# Nanobody side chains against a Xanthomonadaceae SmpA/OmlA protein

The target was the lipoprotein SmpA/OmlA domain-containing protein from Xanthomonadaceae.

Target sequence: MHIRILQIFFLVTLTSYSSSAVSSPLLSSLAAELRAMRALPMATPTNARCPSDTAPLIGLSQNQLQVALGKPDFINKSDRSWTYFFTSPVPPHQFGGGYPELSFAIGTTKRVVNVTCHYSR

Starting nanobody: QVQLQESGGGLVQAGGSLRLSCAASGIISKYNIMAWYRQTPGKQRERIAIILSFGSTIYVDSVKGRFTISRDDAKNTMYLQMNSLIPEDTAVYYCNLVEFLEAGEEEFWGRGTQVTVSS

Computed backbone of the complex, before any changes:
């Protein structure tokens, strides 16, 4: 463990295109979690939990979200929110199951102005 | 400088149980991931269980229902409870820690502990 650059390369499979250029530890942790879940077979039960504090995510840019988390699972154009389902891949016709839905309200400056997390029904 | 120290490996008969421990020294970031990997000779190291910053756990199918990953944050220690062991579980088991810091990510590995399951 003597070369920091080598360790960053060793993490690529867990955090590929994660926020290595972004200085938000919470966003990087969420990106790693989402990526791990998306590698599971479709409809695999998970026990993910909403983060207890989302305040560090306020002010992140829309581009930072897309780089770290990828394409949102749902975009609500009427309120400009992006929602990510923190679970394994979901079948197209099935919703609900109690997994976290993390929603980012994107302001007109393309920055996060609010974050909510609730468990799907 | 974080160091990982593994214990609990050994020889066990098929159907038996073992509990592996991985103690981390030093101060660990609030946002981190810990995982267990295993490796048999001639094959790539496989991540078999992961515990995420907020307590989520994920397992590969071959160990799901038999192995349980857990952590004690007060002791900076991760565990792998291995039940219903089969000879195919024979491998070197590695502890892994990834920390998410403002300066970037850091990854640490244990030296590994041998688990041998006899039939």

All structures and binding effects described here came from computation, and none was tested experimentally.

## CDR3 and the target's N-terminal segment

The first design, E105F/E107I in CDR3 (numbered sequentially along the chain, with no antibody scheme), was a poorer predicted binder than the start. Glu105 had lain against target Thr15 and hydrogen-bonded to Ser18, while Glu107 rested on Leu11. Phe105 met Leu14 and Tyr17 instead, and Ile107 found no lasting partner. The nanobody also moved, bringing its Phe54 against target Ser29 and Glu33. The new hydrophobic contacts apparently did not repay what was lost, though neither replacement was tested alone. The starting sequence remained the incumbent, meaning the best design so far.

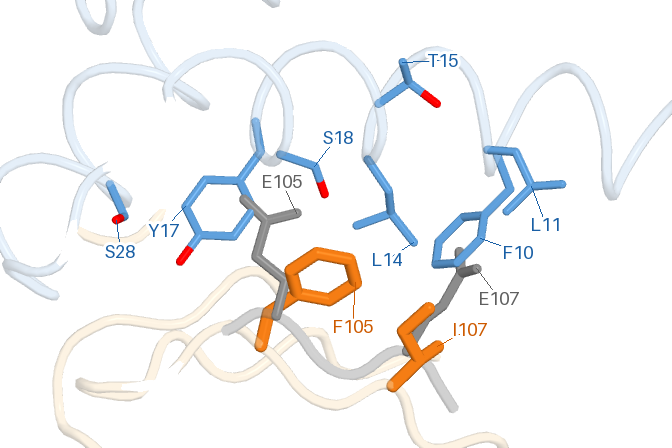
E105F/E107I near target Leu11, Leu14, Thr15, Tyr17 and Ser18, with old side chains in gray, new ones in orange and target residues in blue. These views use one predicted model apiece and draw its polar contacts as dashes; the text counts only contacts that most of the models share.

## The CDR2 tip and neighboring loops

With F54W in CDR2, the modelled interaction got much stronger. Phe54 had touched Leu26 on a target helix and Pro51 on a target loop. Trp54 kept both, added Ser29, Leu30 and Arg49, and hydrogen-bonded to the Arg49 backbone. An indole is larger than a phenyl ring and carries an NH donor, which probably helped it bridge helix and loop. As the nanobody resettled, its Thr57 made a backbone-to-backbone hydrogen bond with target Asn47, and its Lys64 bonded to the Pro45 backbone. This design became the incumbent.

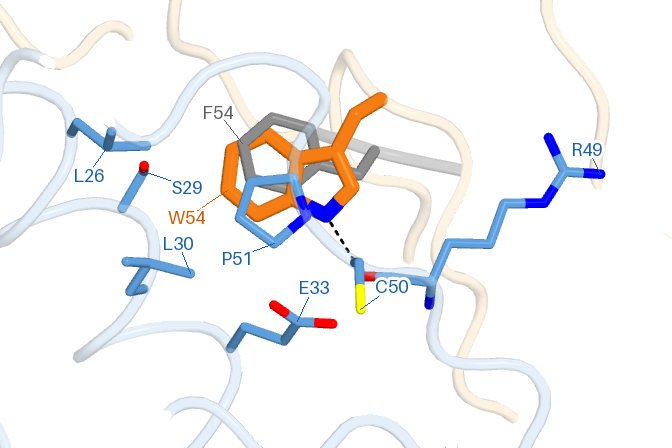
F54W among target Leu26, Ser29, Leu30, Arg49 and Pro51.

W54A gave a far poorer predicted binder. In place of the indole's broad contact and hydrogen bond, Ala54 only grazed target Arg49. A methyl group could presumably neither fill the space between helix and loop nor offer a polar bond in compensation, and Trp54 stayed.

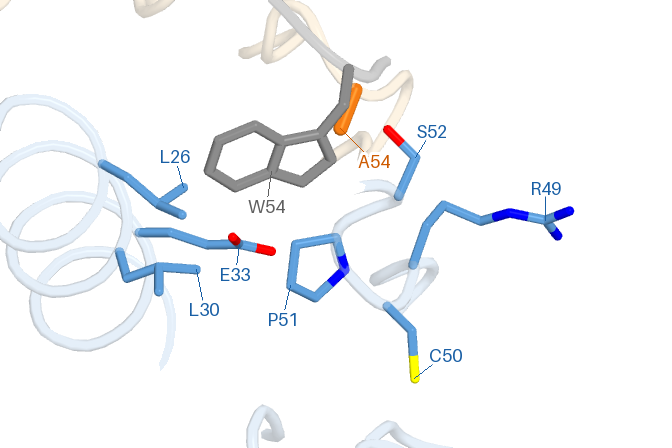
W54A with target Leu26, Leu30, Arg49 and Pro51.

E102D in CDR3 left the modelled interaction about as strong as the incumbent's. Glu102 had leaned on target Pro25, whereas the shorter Asp102 was held by a backbone hydrogen bond to Ser23. The charge was conserved and one modest contact seemed to stand in for another. The replacement was not kept.

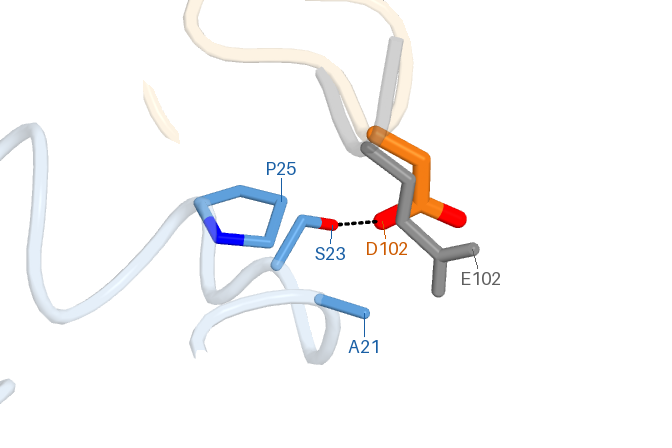
E102D beside target Ser23 and Pro25.

The pair W54T/E99Q made the modelled interaction much weaker. Of the target residues that Trp54 had covered, Thr54 retained only Pro51, the hydrogen bond to Arg49 disappeared, and the nanobody changed position. Binder residue 99 had no consistent target contact as either Glu or Gln. The loss at 54 was the visible explanation, but an indirect effect of removing the charge at 99 could not be excluded. Both replacements were dropped.

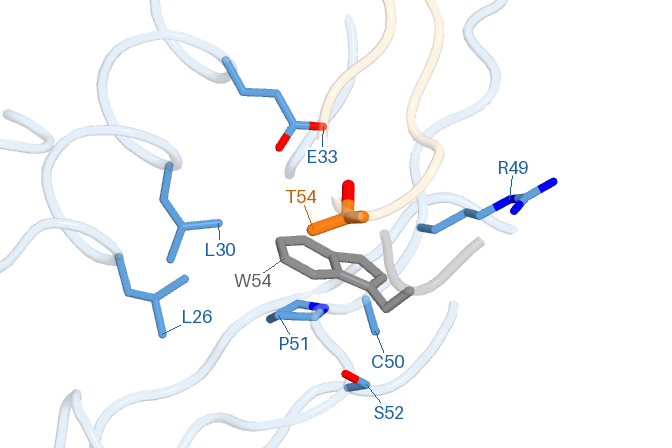
The W54T replacement with target Leu26, Leu30, Glu33, Arg49 and Pro51.

G55S, next door in CDR2, was neither a better nor a poorer predicted binder. Glycine and serine both just brushed target Asn47 and Arg49, so the added hydroxyl found no real partner. The bond from binder Lys64 to the Pro45 backbone vanished with no evident cost. The incumbent kept Gly55.

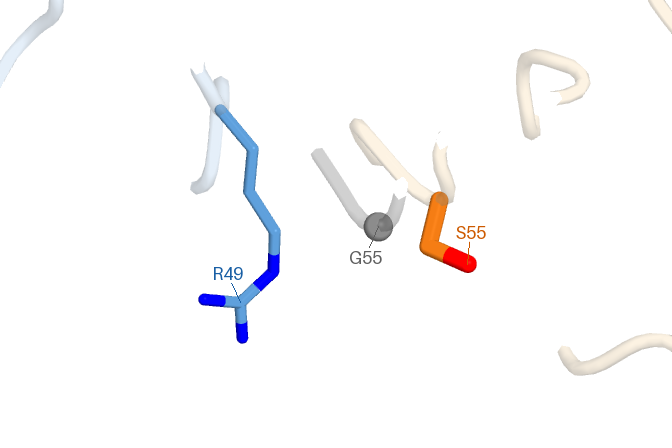
G55S next to target Arg49.

## CDR3 and CDR1 on the target helix

F100W in CDR3 weakened the modelled interaction. Phe100 lay along the target helix over Pro25, Ser28, Ser29 and Ala32, and Trp100 covered exactly the same residues. The contacts therefore did not explain the loss. Possibly the phenyl ring already matched this patch of small side chains, leaving the extra bulk nothing useful to do. Phe100 was retained.

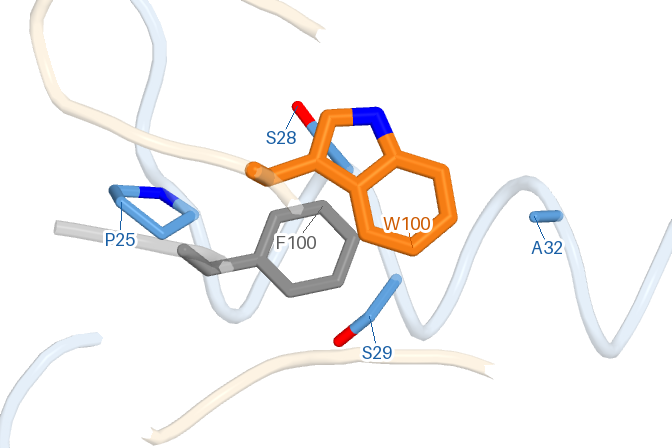
F100W over target Pro25, Ser28, Ser29 and Ala32.

Y31D in CDR1 also produced a poorer predicted binder. Asp31 still reached target Pro25 and Leu26, as Tyr31 had, but binder Phe100 lost touch with Ala32. A small carboxylate is costly to strip of water and offers little nonpolar surface, so it was probably a worse cover for proline and leucine than an aromatic ring. Tyr31 stayed.

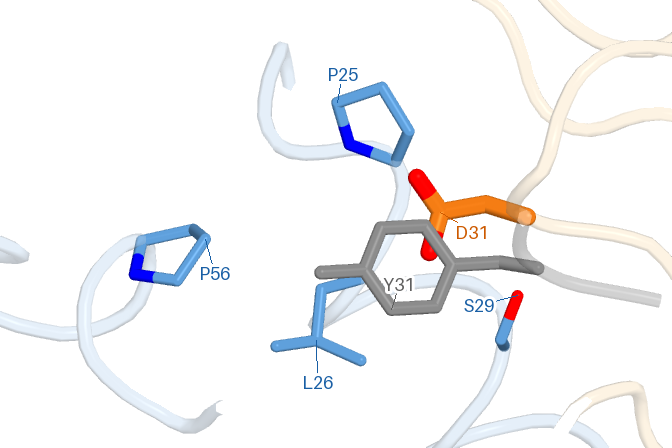
Y31D beside target Pro25 and Leu26.

Under F100L, the modelled interaction became far weaker than the incumbent's. The complex could no longer be placed reliably, so no new contacts could be set against those of Phe100 with target Pro25 to Ala32. Leucine is hydrophobic too, which suggested that the flat shape or reach of the ring mattered. The design was discarded.

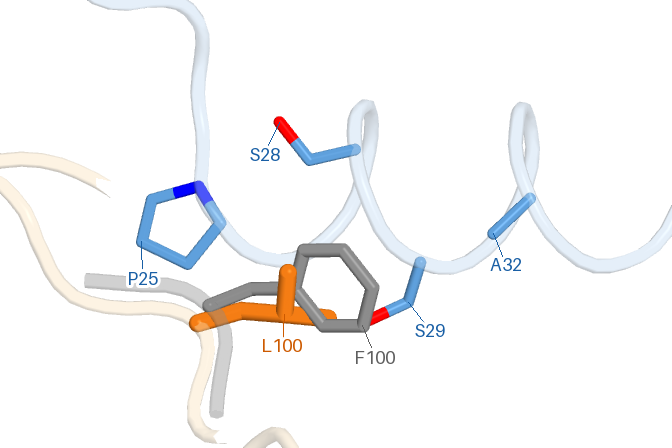
F100L with target Pro25, Ser28, Ser29 and Ala32.

F100V was likewise a much poorer predicted binder, again without a trustworthy binding arrangement. Valine is shorter still and branches near the backbone, making it an unlikely substitute for a ring spread along the helix. Phe100 remained, having outperformed one larger and two smaller side chains.

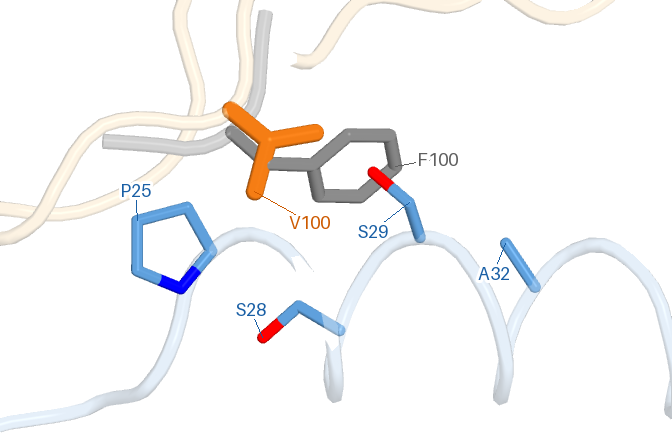
F100V with target Pro25, Ser28, Ser29 and Ala32.

## CDR2 around target Glu33, and the CDR3 edge

The CDR2 design L52F/S53T was a better predicted binder and took over as the incumbent. Leu52 had touched only target Glu33, while Phe52 extended to Ala36 on the next helical turn. Ser53 had no stable contact in the preceding model, and Thr53 merely skimmed Ser29. The larger ring was a plausible source of the gain, but the two replacements were not separated.

The nanobody also shifted. Its Trp54 gave up target Ser29 and Arg49, including the backbone hydrogen bond, and instead met and hydrogen-bonded to target Ser52. Binder Tyr31 gained a hydrogen bond to target Asp53.

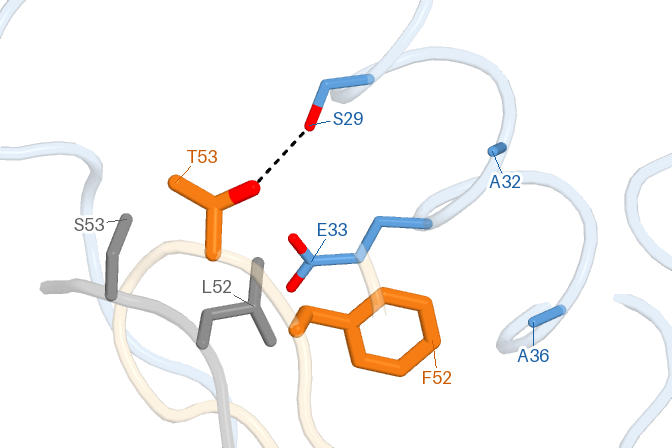
L52F/S53T facing target Ser29, Ala32, Glu33 and Ala36.

L101F in CDR3 made no appreciable difference to the modelled interaction. Leu101 and Phe101 were both only in glancing contact with target Pro25. Although adjacent to Phe100, this position seemed too peripheral to use an aromatic ring, and Leu101 was kept.

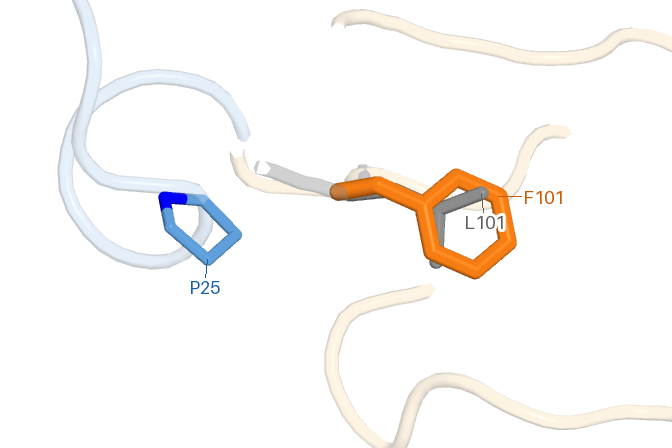
L101F near target Pro25.

W54T, now made alone on the Phe52/Thr53 incumbent, strengthened the modelled interaction and was carried forward. Trp54 had been touching target Leu26, Leu30, Pro51 and Ser52, with a hydrogen bond to Ser52. Thr54 kept Pro51, settled against Glu33 and hydrogen-bonded to it, a natural pairing of hydroxyl and carboxylate. The gain came despite target Asp53 losing both a salt bridge with binder Lys30 and its hydrogen bond with Tyr31.

In the earlier W54T/E99Q design, threonine had made no such bond to Glu33. The rearrangement that came with L52F/S53T may have brought it within reach, although the absence of E99Q was another difference. A replacement that failed in one setting could thus be worth revisiting once its neighbors had changed.

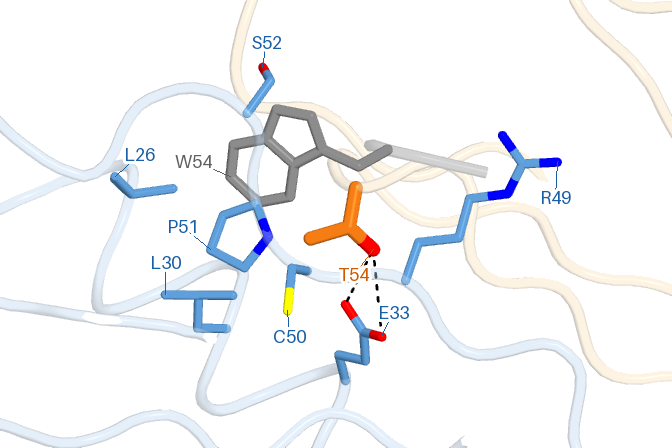
W54T among target Leu26, Leu30, Glu33, Pro51 and Ser52.

F52G yielded a far poorer predicted binder. The ring's contact with target Glu33 and Ala36 shrank to a faint touch on Glu33, and binder Thr54 lost its hydrogen bond to that glutamate. Binder Ile33 came up against target Ala32 and Glu33 without making good the loss. Phe52, which stayed, probably both covered the helix and helped position Thr54, and glycine may also have loosened the loop.

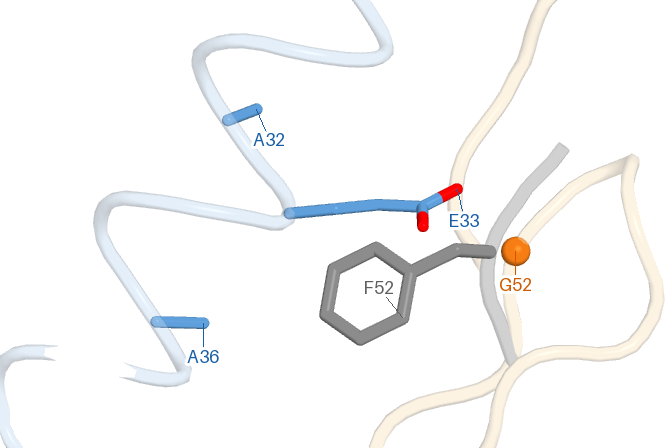
F52G opposite target Ala32, Glu33 and Ala36.

## CDR2 along the target loop

With G55W/S56W, the modelled interaction got much weaker, and the incumbent stood. Gly55 had only brushed target Arg49, while Ser56 had touched Ala48 and hydrogen-bonded to both Glu33 and the Arg49 backbone. Trp55 lay against Arg49, and Trp56 spread over Glu33, Ala36, Met37, Leu40, Thr46 and Ala48, but neither of the serine's bonds survived.

The nanobody was displaced. Its Thr54 left target Pro51, its Ile58 left Ala36, and the backbone pairing of Thr57 with Asn47 gave way to a different hydrogen bond. New contacts appeared, including a backbone bond from Thr54 to target Arg49 and a touch of binder Arg47 on target Phe9. The two indoles together apparently added surface at the expense of a well-fitted polar network.

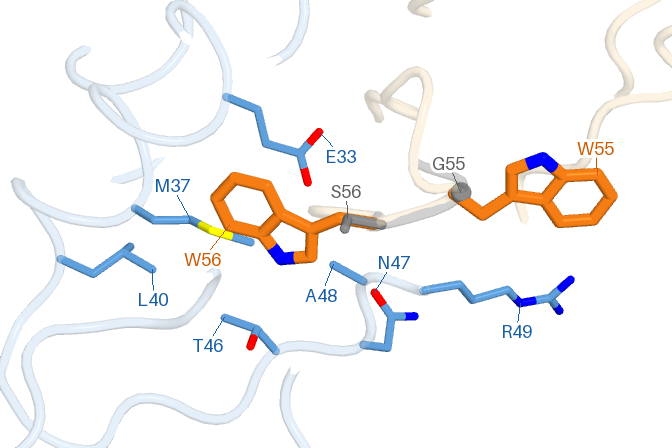
G55W/S56W near target Glu33, Met37, Leu40, Thr46, Ala48 and Arg49, with the old binder laid onto the new pose.

F52L/G55S was a much poorer predicted binder and was set aside. No dependable model of the complex emerged to show what replaced the contacts of Phe52 with target Glu33 and Ala36, or the light touch of Gly55 on Arg49. Both Leu52 and Ser55 had been tolerated alongside Ser53 and Trp54. The loop carrying Thr53 and Thr54 may have relied more on the ring at 52 or on glycine's flexibility, but this design could not distinguish the two.

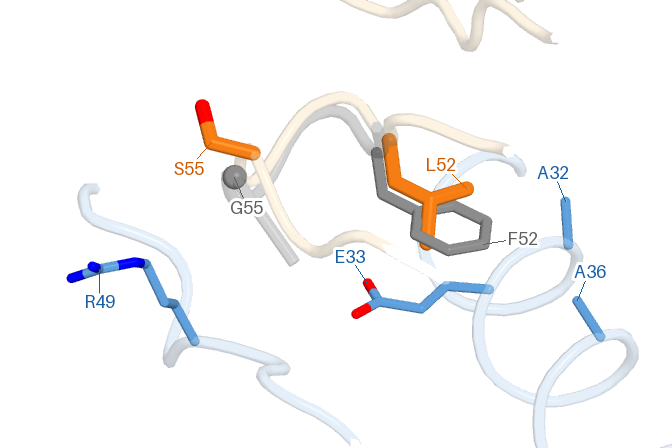
F52L/G55S with target Ala32, Glu33, Ala36 and Arg49.

S56K/T57L sharply weakened the modelled interaction, leaving the nanobody's placement uncertain. It removed the hydroxyls of Ser56, which had bonded to target Glu33 and Arg49, and of Thr57, which had supplemented its backbone pairing with a further bond to Asn47. Lysine might seem a good partner for Glu33, but it may have been too long for the space serine occupied. Neither replacement could be blamed alone, and neither was kept.

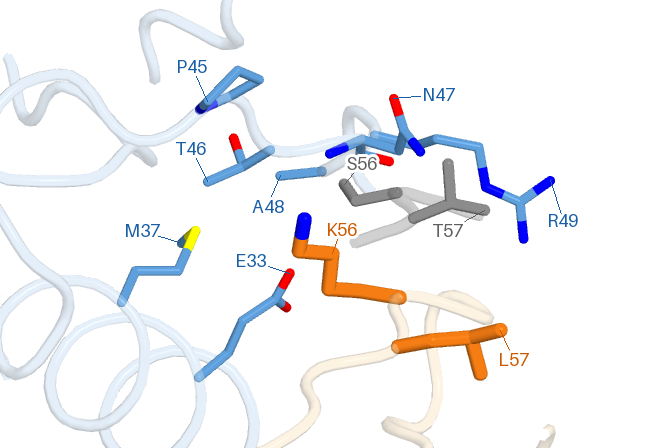
S56K/T57L near target Glu33, Asn47, Ala48 and Arg49.

T54A made a poorer predicted binder than the incumbent. Thr54 had hydrogen-bonded to target Glu33 and fitted against it and Pro51, whereas Ala54 made only marginal contact with Arg49, Cys50 and Pro51. This suggested that threonine contributed through its hydroxyl and fit, beyond simply being smaller than tryptophan. Thr54 stayed.

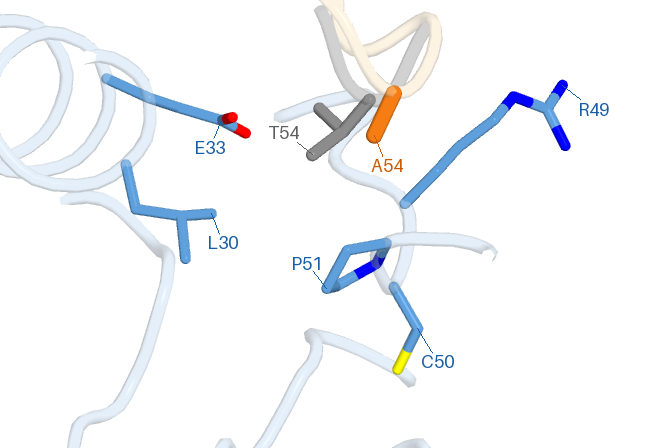
T54A with target Glu33, Arg49, Cys50 and Pro51.

After T57I, the modelled interaction was essentially unchanged. Ile57 lost the threonine's side-chain hydrogen bond to target Asn47 but preserved the backbone pairing, and binder Glu102 lost a backbone bond to target Ser23. The main chain at 57 therefore seemed more important than the hydroxyl. In hindsight, this cast more suspicion on Lys56 in the S56K/T57L design, although leucine lacks the beta branch shared by threonine and isoleucine. The incumbent kept Thr57.

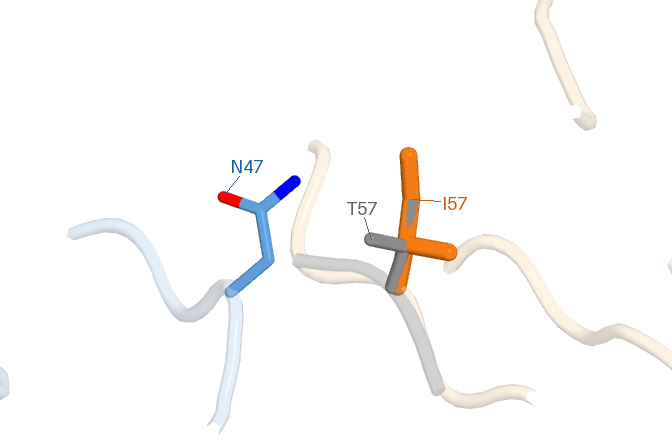
T57I beside target Asn47.

## The whole interface

The best design overall carried L52F/S53T/F54T, with position 54 having passed through tryptophan on the way. It was a far better predicted binder than the start, and its interface was modelled with confidence.

Final nanobody: QVQLQESGGGLVQAGGSLRLSCAASGIISKYNIMAWYRQTPGKQRERIAIIFTTGSTIYVDSVKGRFTISRDDAKNTMYLQMNSLIPEDTAVYYCNLVEFLEAGEEEFWGRGTQVTVSS

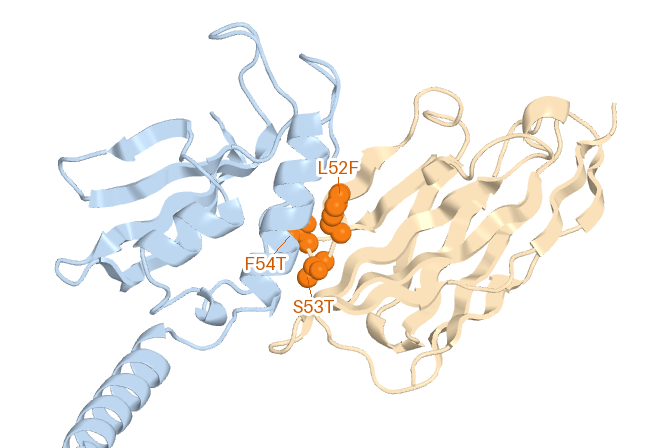
The final complex, with the target in pale blue, the binder in pale orange and side chains that differ from the start as orange spheres.

The predictions favored aromatic rings along the target helix: binder Tyr31 on Pro25 and Leu26, Phe100 across Pro25 to Ala32, and Phe52 on Glu33 and Ala36. Binder Ile58 continued the nonpolar cover over Ala36, Met37 and Leu40, though it was never varied. Between helix and loop, the models preferred small hydroxyl side chains, with Thr54 and Ser56 both bonding to target Glu33 and Ser56 also holding the Arg49 backbone. Position 57 appeared mainly to need its backbone pairing with Asn47, while 101 and 102 tolerated the replacements tried.

The predictions argued against resizing Phe100, putting aspartate at 31, stripping the side chain from 52 or 54, and paired bulky replacements that included Ser56. Making 105 and 107 hydrophobic together was also unfavorable. The preference at 54 appeared to depend on its neighbors: tryptophan did best beside Leu52 and Ser53, and threonine beside Phe52 and Thr53, where its hydroxyl could reach target Glu33.